# Designing a minibinder against a Nitrosomonas sulfurtransferase

The target is a rhodanese-related sulfurtransferase from Nitrosomonas, possibly a single domain of the full protein. Its binding site combines two loops with neighbouring helices and a strand, and the binder is a helical miniprotein of 94 residues.

Target sequence: MKKYLYALLCLFLPAVSAIATENTAPAEVMGAVTVDTAVAKRLYDQGNIFIDVRNLEYFNYEHIRGAKHLDVNSELFTAGDLNILAEKDQGVVFYCNGIHCLGSSKASKKAAEWGWFKIYYYREGFPKWKEAGYPTASFEYPESVAH

Starting binder: SEERAERELELIRELRKFAEDFRDEENEEIRRGIDEFANDLSEAKSIEDAAKALQKLGAAVFEALLDDDDDDDDEIDELARRTNELVQEAEELQ

Predicted starting complex, target first:
């Protein structure tokens, strides 16, 4: 029964993305599926690959535990470097700093263009993950991170 | 242009054939998604309409992928791969 829970009806209501959000990340990306924090946690627990596309300073300070890093604005954000982190038939979750961050939508669009076909656009990103109390890690402050 | 319009029509015909090829899908939610996709295509008047229909179908396939105890993983993967290929083709024509 769980395989047919449709959070997706909300994803196709254009009012969520088009109406009230100046200067915010798009609500959807062609070739990817927008997921909220609850669904992102399910994808995490299933072992999908989380990719933090923020600059390295944000990642080092605190990130989703187990996430891989690939800055979407760097020269390293190529199909080849992404393929080092995830095969095209693996589920990948792109996230950045939430609804005012364009990086995760940009990464999702590029990955879809490059042939990844299990792409999850985690629009709410790190702020909502941390607010929910879900696992994080830090390279700068490893003892201070949330559980 | 006339060439682009002809390519758009060809893509829409390809999408309708794609929908027909999967109408007998065993997975109930995917089958419902395919039926809805076929209906959306019958009403589509532009490549933008077809792309929206594809995105909706991709969402239904995602729900099937989210449930990882399905024995049809390879078939659902192939559907997801084909759906993304068609999305990218539609995007190129916009």
């Amino acid at each position: 029964m769980k395989k047919y829970l449709y959070a997706l009806l909300c994803l196709f209501l254009p009012a969520v993305s088009a109406i009230a959000t100046e200067n915010t990340a798009p609500a959807e990306v062609m070739g990817a599926v927008t997921v909220d924090t609850a669904v992102a946690k399910r994808l995490y627990d299933q072992g999908n690959i989380f990719i933090d596309v923020r600059n390295l300073e944000y990642f080092n300070y605190e990130h989703i535990r187990g996430a891989k890093h690939l800055d979407v604005n760097s020269e390293l954000f190529t199909a080849g470097d992404l393929n080092i982190l995830a095969e095209k038939d693996q589920g990948v979750v792109f996230y950045c700093n939430g609804i005012h961050c364009l990086g995760s939508s940009k990464a999702s669009k590029k990955a879809a263009e490059w042939g990844w076909f299990k792409i999850y656009y985690y629009r709410e990103g790190f702020p909502k993950w941390k607010e929910a109390g879900y696992p994080t890690a830090s390279f700068e402050y490893p003892e201070s991170v949330a559980h | 242009s006339e060439e682009r319009a002809e390519r758009e029509l060809e893509l829409i015909r390809e999408l309708r054939k794609f929908a027909e090829d999967f109408r007998d899908e065993e997975n109930e939610e995917i089958r419902r998604g395919i039926d809805e996709f076929a209906n959306d295509l019958s009403e589509a008047k532009s490549i933008e309409d077809a792309a929206k229909a594809l995105q909706k179908l991709g969402a239904a396939v995602f729900e099937a992928l989210l449930d990882d105890d399905d024995d049809d993983d390879d078939e659902i993967d192939e559907l997801a791969r084909r759906t993304n290929e068609l999305v990218q083709e539609a995007e190129e024509l916009q």

All structures and outcomes here are computed by a structural model, so they are plausible predictions that no experiment has checked.

At the start, the binder's helix 3 runs from the target's V29–V33 loop to its R42, L43 and Q46. Helix 4 covers the target's M30 and the stretch from A112 to K118. Every substitution is in the binder, and each variant is built on and compared with the incumbent, the best design so far.

## The contact faces of helices 3 and 4

The first variant combines Q55→V with L65→I, and the predicted loss is large. Both sit on helix 3, where Q55 hydrogen-bonds to the backbone of the target's V29, G31 and A32, and L65 rests against the target's K118. Valine cannot make those side-chain bonds, and both new residues are β-branched, which helices tend to disfavor. Either effect could matter, but the model finds no reliable placement for this binder.

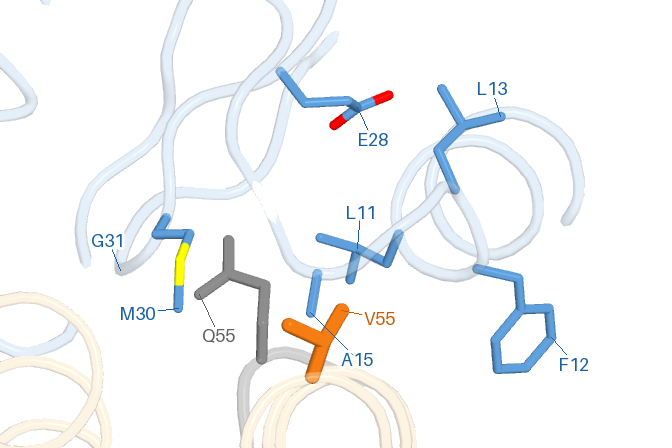
Q55→V near the target's E28, M30 and G31, with the old side chain gray, the new one orange and target residues blue, as in all the close-ups. Only one of the repeated predictions is pictured each time, with dashes for its possible hydrogen bonds; the text goes by what most predictions agree on, which may be fewer bonds.

With L66→Q and D77→M, the modelled interface deteriorates sharply. L66, on helix 3, lies against the target's R42 and L43, while D77, on helix 4, forms a salt bridge with the target's K118. The pair makes a hydrophobic contact polar and removes a complementary charge. No dependable complex emerges, so the two effects cannot be separated.

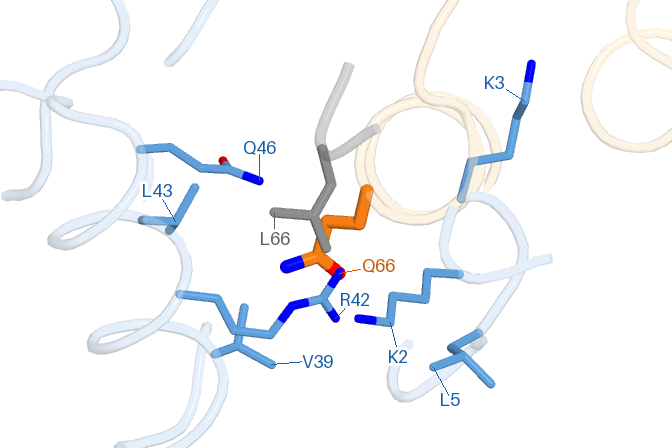
L66→Q, laid onto the earlier design's pose, beside the target's R42, L43 and Q46.

The pair E63→W and Q88→Y is inferior by the score. On helix 3, E63 has no stable partner, whereas tryptophan reaches the target's V39. On helix 4, tyrosine keeps glutamine's contacts with the target's A112 and E113, and adds both packing and a backbone hydrogen bond at M30. The binder also shifts, so the larger rings may win their contacts at a cost to the overall fit.

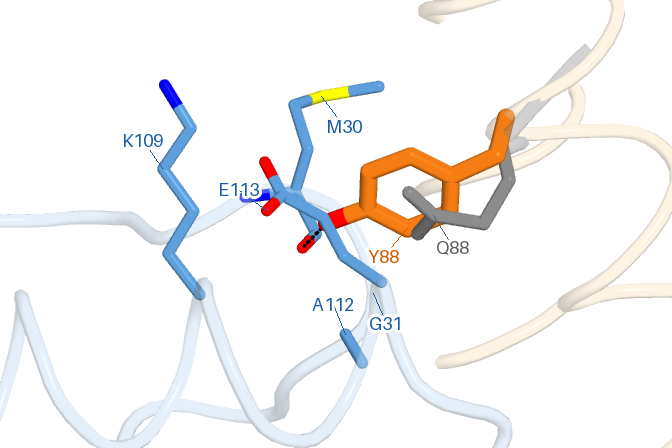
Q88→Y among the target's M30, A112 and E113.

A large predicted loss follows D77→A with Q88→L. Alanine cannot pair with the target's K118, and leucine replaces a polar amide with hydrocarbon beside the target's charged E113. Both are conceivable costs, but the model cannot place this variant with confidence.

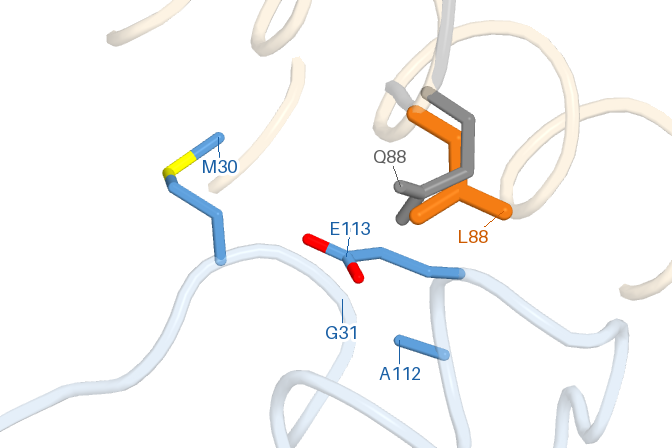
Q88→L, overlaid on the earlier pose, near the target's M30, A112 and E113.

## The acidic loop, helix 1 and the interface rim

D68→S with D73→S brings a predicted gain, and this variant becomes the incumbent. The positions lie in a run of aspartates, 68 in the loop after helix 3 and 73 in helix 4. Neither holds a steady target contact before or after, although the binder settles differently. The contacts do not explain the gain; relief of crowded negative charge is one possibility. Both serines are carried forward.

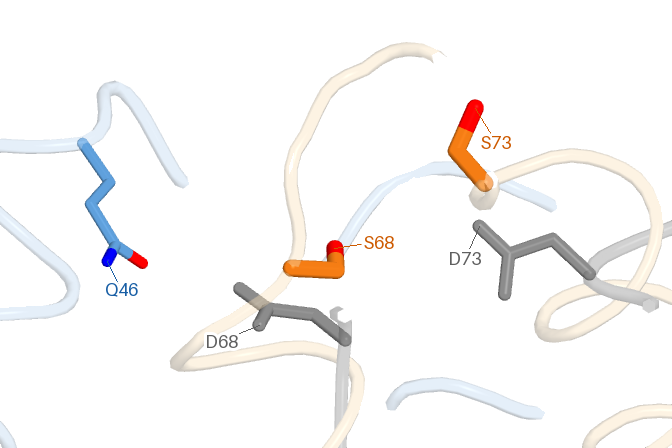
D68→S and D73→S, shown with the target's Q46.

The variant carrying E8→R and E48→D is far inferior by the score. Neither E8 on helix 1 nor E48 on helix 3 has a lasting target contact, yet the binder no longer docks reliably in the model. A charge reversal and a poorer helix former might disturb the binder itself, but the contacts offer no explanation.

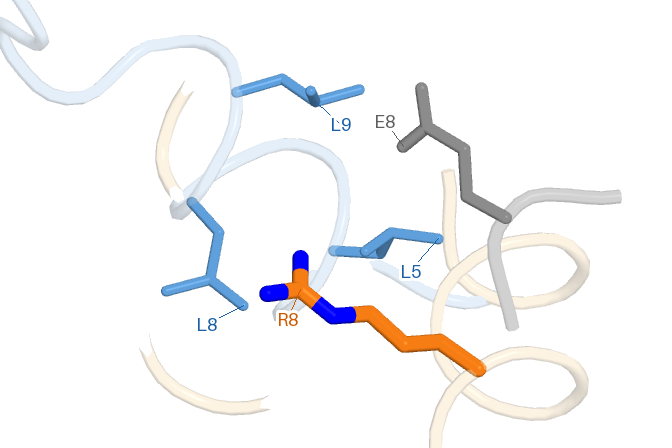
E8→R, placed on the earlier pose, with the target's L5, L8 and L9.

When A5→Y accompanies R81→W, the modelled interface deteriorates greatly. Position 5, on helix 1, has no steady target partner in either form. On helix 4, tryptophan lies against the target's F117, as arginine does. The binder moves, and its F62 exchanges the target's V39 for F117 and K118. Pairing two aromatic rings does not ensure a gain, and these contacts leave the size of the loss unexplained.

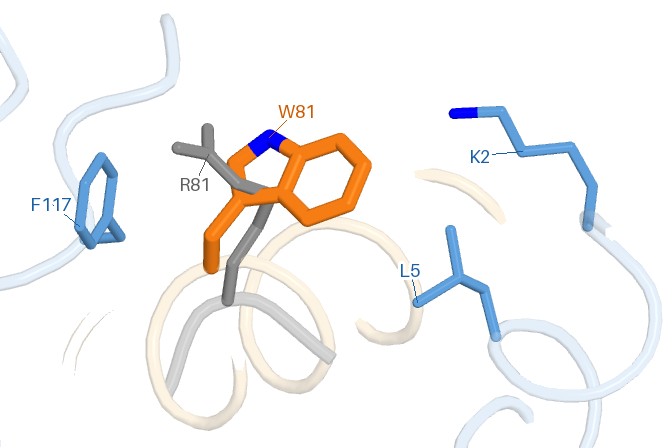
R81→W near the target's F117, with the old binder laid onto the new pose.

Combining S1→L with L66→G gives a large predicted loss. S1 is at the binder's tip, without a regular target contact. Glycine at 66 removes the side chain that covers the target's L43 and may loosen the end of helix 3. That makes it the likelier cause, though no trustworthy pose is available to check.

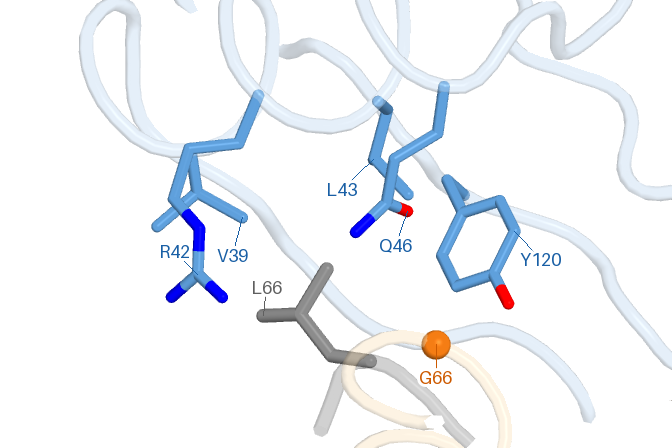
L66→G, superposed on the earlier pose, facing the target's R42, L43 and Q46.

## Charged and nonpolar patches across the site

A59→K together with Q88→R is inferior by the score. On helix 3, A59 only grazes the target's V33, while lysine forms a salt bridge with the target's E28. Arginine at 88 still touches the target's E113 but gives up A112, and the binder's N84 loses its hydrogen bond to the A112 backbone. The disruption along helix 4 may outweigh the new charge pair.

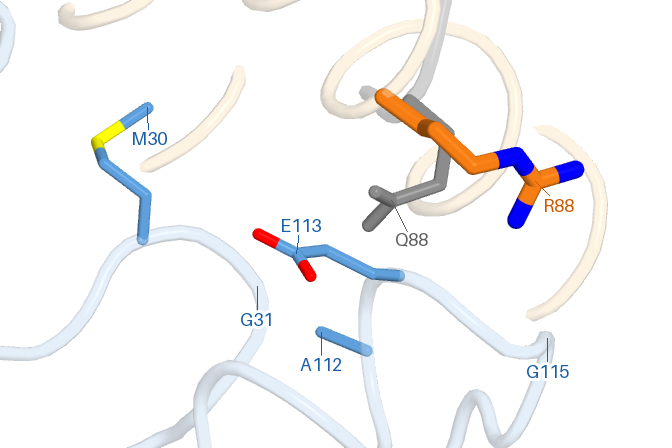
Q88→R beside the target's A112, E113 and G115.

The modelled interface deteriorates badly with L66→F and E91→D. Phenylalanine keeps leucine's packing on the target's R42 and L43 and also lies against Q46, but the backbone hydrogen bond to Q46 disappears. On helix 4, aspartate trades glutamate's contact with the target's M30 for a salt bridge to K109. The ring may fit poorly, or an exposed charge pair may be a poor exchange for covering methionine.

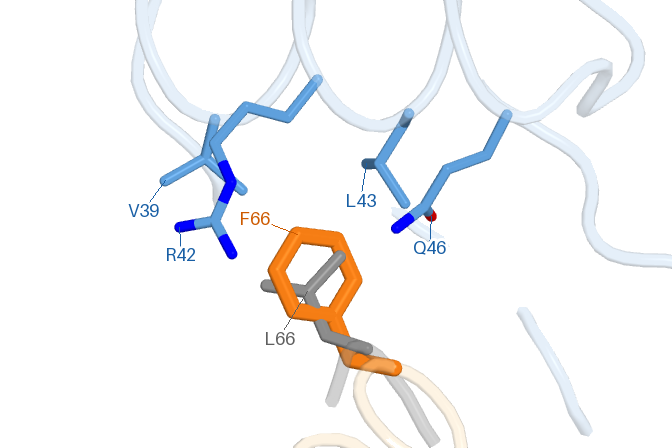
L66→F against the target's R42, L43 and Q46.

For Q55→N with A80→F, the predicted loss is severe. Asparagine keeps the amide but is one carbon shorter, perhaps too short to reach the target's V29–A32 backbone. On helix 4, phenylalanine needs far more room than the alanine that sits against the target's F117. Both explanations remain inferences, since the placement is uncertain.

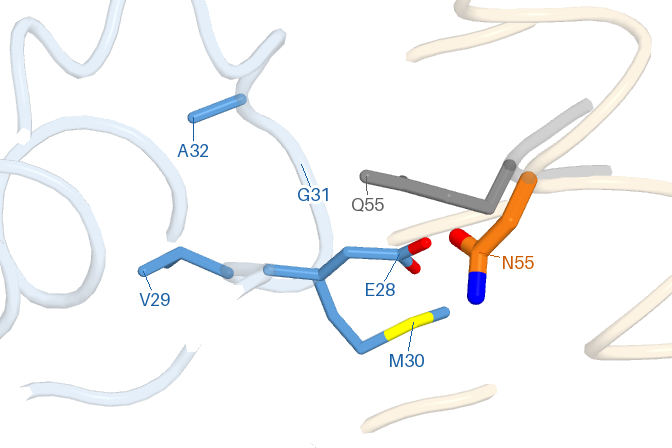
Q55→N, set on the earlier pose, beside the target's loop from E28 to A32.

E8→D with E48→I scores as far inferior, and again no convincing complex forms. These are the same two glutamates that lack steady target contacts. A second large loss hints that at least one supports the binder's own structure, although the interface cannot tell us how.

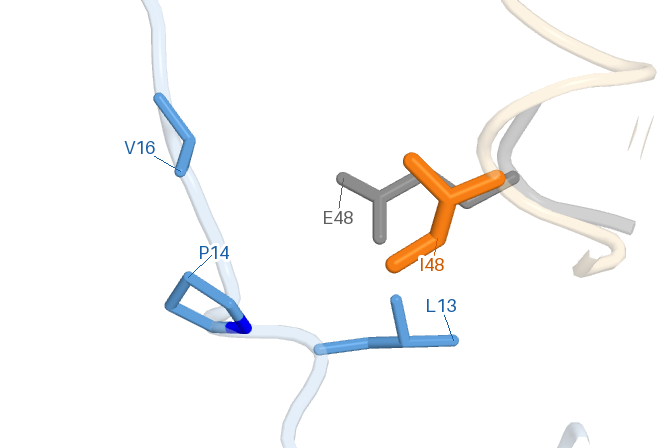
E48→I, laid onto the earlier pose, with the target's L13, P14 and V16.

Substituting D77→Q and A80→D produces a large predicted loss. In the incumbent, D77 touches the target's F117 and pairs with K118, though it also lies near the like-charged D89 of the target. Glutamine removes the charge at 77, while aspartate at 80 would press a carboxylate against the F117 ring. That mismatch is a plausible cause, but the model yields no secure pose.

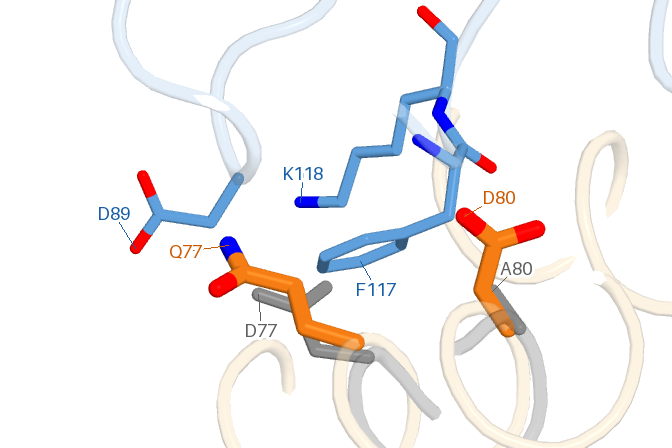
D77→Q and A80→D, overlaid on the earlier pose, near the target's D89, F117 and K118.

E2→M with L9→E leaves the score essentially unchanged. Neither helix 1 position engages the target consistently, before or after. The binder's D77 is no longer close to the target's D89, with no evident benefit, and the incumbent stays.

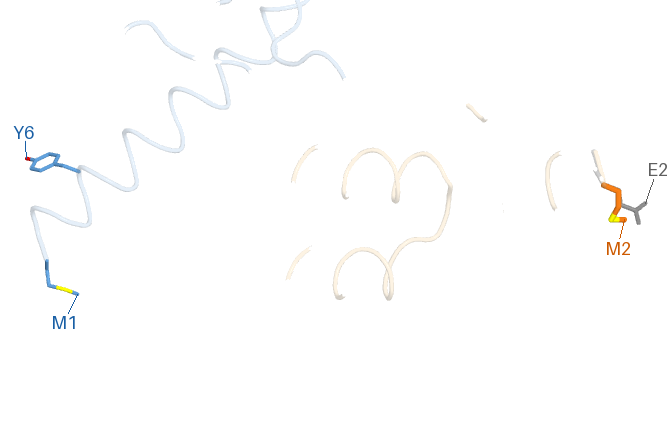
E2→M, shown with the target's M1 and Y6.

## The target's M30 loop and F117–K118 patch

With G58→V and E91→M, the modelled interface improves. On helix 3, glycine scarcely reaches the target's V33, whereas valine packs against G31. Methionine at 91 keeps the contact with the target's M30 and adds E113. As the binder shifts, its L54 also meets M30, its F62 moves from the target's V39 to F117 and K118, and its Q88 leaves A112. A more complete nonpolar cover for the M30 loop probably helps, though neither substitution is tested alone. Both enter the new incumbent.

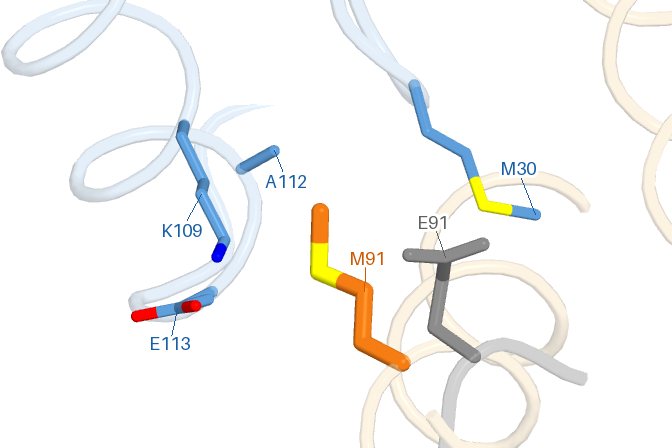
E91→M among the target's M30, K109, A112 and E113.

A59→K returns with F62→A, and the variant is superior by the score. Lysine again replaces a glancing contact with a salt bridge to the target's E28. F62, on helix 3, touches the target's A32, V33 and F117 through Y120, but alanine retains only V33. The binder's A51 now reaches the target's M30, while its D67 loses a salt bridge to R42 and its D77 stops packing against K118.

Removing the ring may let helix 3 seat better along the M30 loop. The same lysine appeared in an inferior variant with a different partner and background, so its own share is uncertain. This pair is carried forward.

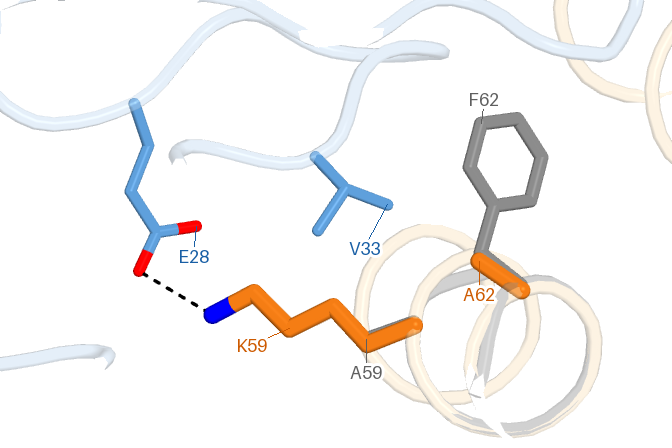
F62→A and A59→K near the target's E28 and V33, with the old binder laid onto the new pose.

A predicted loss accompanies A80→M and A90→F, both on helix 4. Methionine extends alanine's contact with the target's F117 to K118, and phenylalanine touches the target's M30, as alanine does. The binder's D67 regains its bridge to R42, and its Q88 swaps packing on E113 for a backbone hydrogen bond. However, the binder's N84 loses its bond to the target's A112 and its contact with G115. The added bulk may push helix 4 out of its close fit.

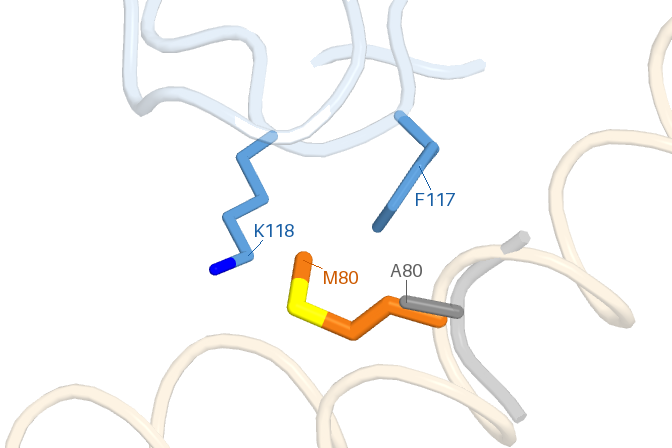
A80→M beside the target's F117 and K118.

E63→M with D77→M makes no appreciable difference by the score, so the incumbent stands. Position 63 loses a faint contact with the target's L9. Methionine at 77 gives up F117 and the K118 salt bridge, packing instead against the target's D89 and K118, while the binder's D67 pairs with R42 again. The K118 bridge therefore seems replaceable in this background, which casts suspicion on the partner substitutions in the earlier variants at 77.

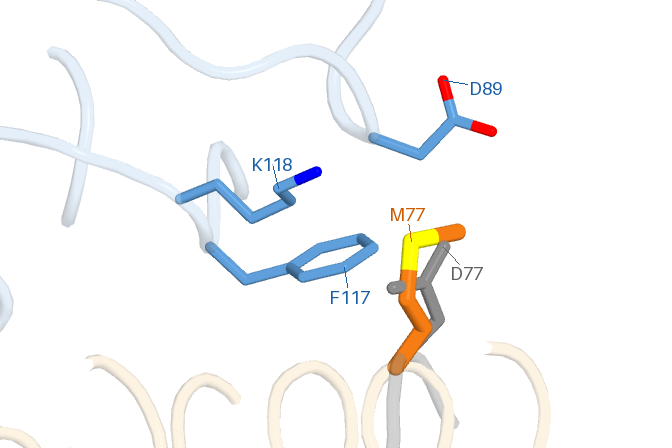
D77→M among the target's D89, F117 and K118.

## The complete interface

The best design carries G58→V, A59→K, F62→A, D68→S, D73→S and E91→M. It is far superior to the start by the score, and its interface is predicted with confidence.

Final binder: SEERAERELELIRELRKFAEDFRDEENEEIRRGIDEFANDLSEAKSIEDAAKALQKLVKAVAEALLDSDDDDSDEIDELARRTNELVQEAMELQ

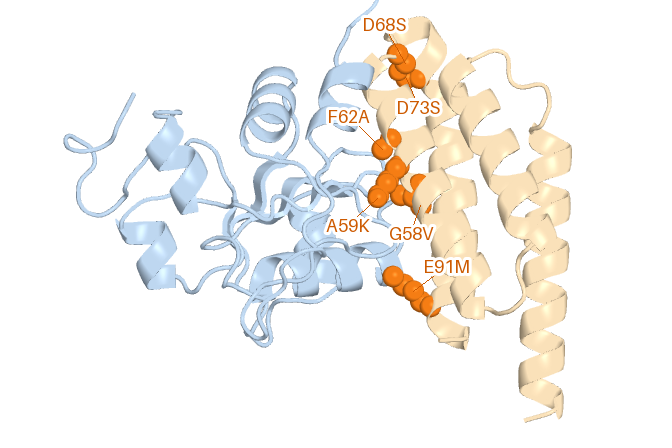
The whole final complex, with the target pale blue, the binder pale orange and side chains that differ from the start as orange spheres.

The predictions favor a nonpolar cradle around the target's M30 and G31, built from the binder's A51, L54, V58, V87, A90 and M91. Glutamine at 55 bonds to that loop's backbone, lysine at 59 meets the target's E28, and a small residue at 62 lies over V33. Leucines at 65 and 66 cover the target's K118 and L43.

On helix 4, the model favors alanine at 80 beside the target's F117, arginine at 81 against the same ring, asparagine at 84 bonded to the A112 and W116 backbone, and glutamine at 88 beside E113. Position 77 appears to accept either aspartate or methionine. Away from the contacts, the predictions favor serines at 68 and 73 and keeping the glutamates at 8 and 48.

Because substitutions come in pairs, the warnings for single positions are provisional. The predictions disfavor shortening Q55, replacing L66 or Q88, adding bulk or charge at 80, and adding large rings simply to gain contacts. They favor a close fit to the target's two loops that preserves the backbone hydrogen bonds made by the binder's Q55 and N84.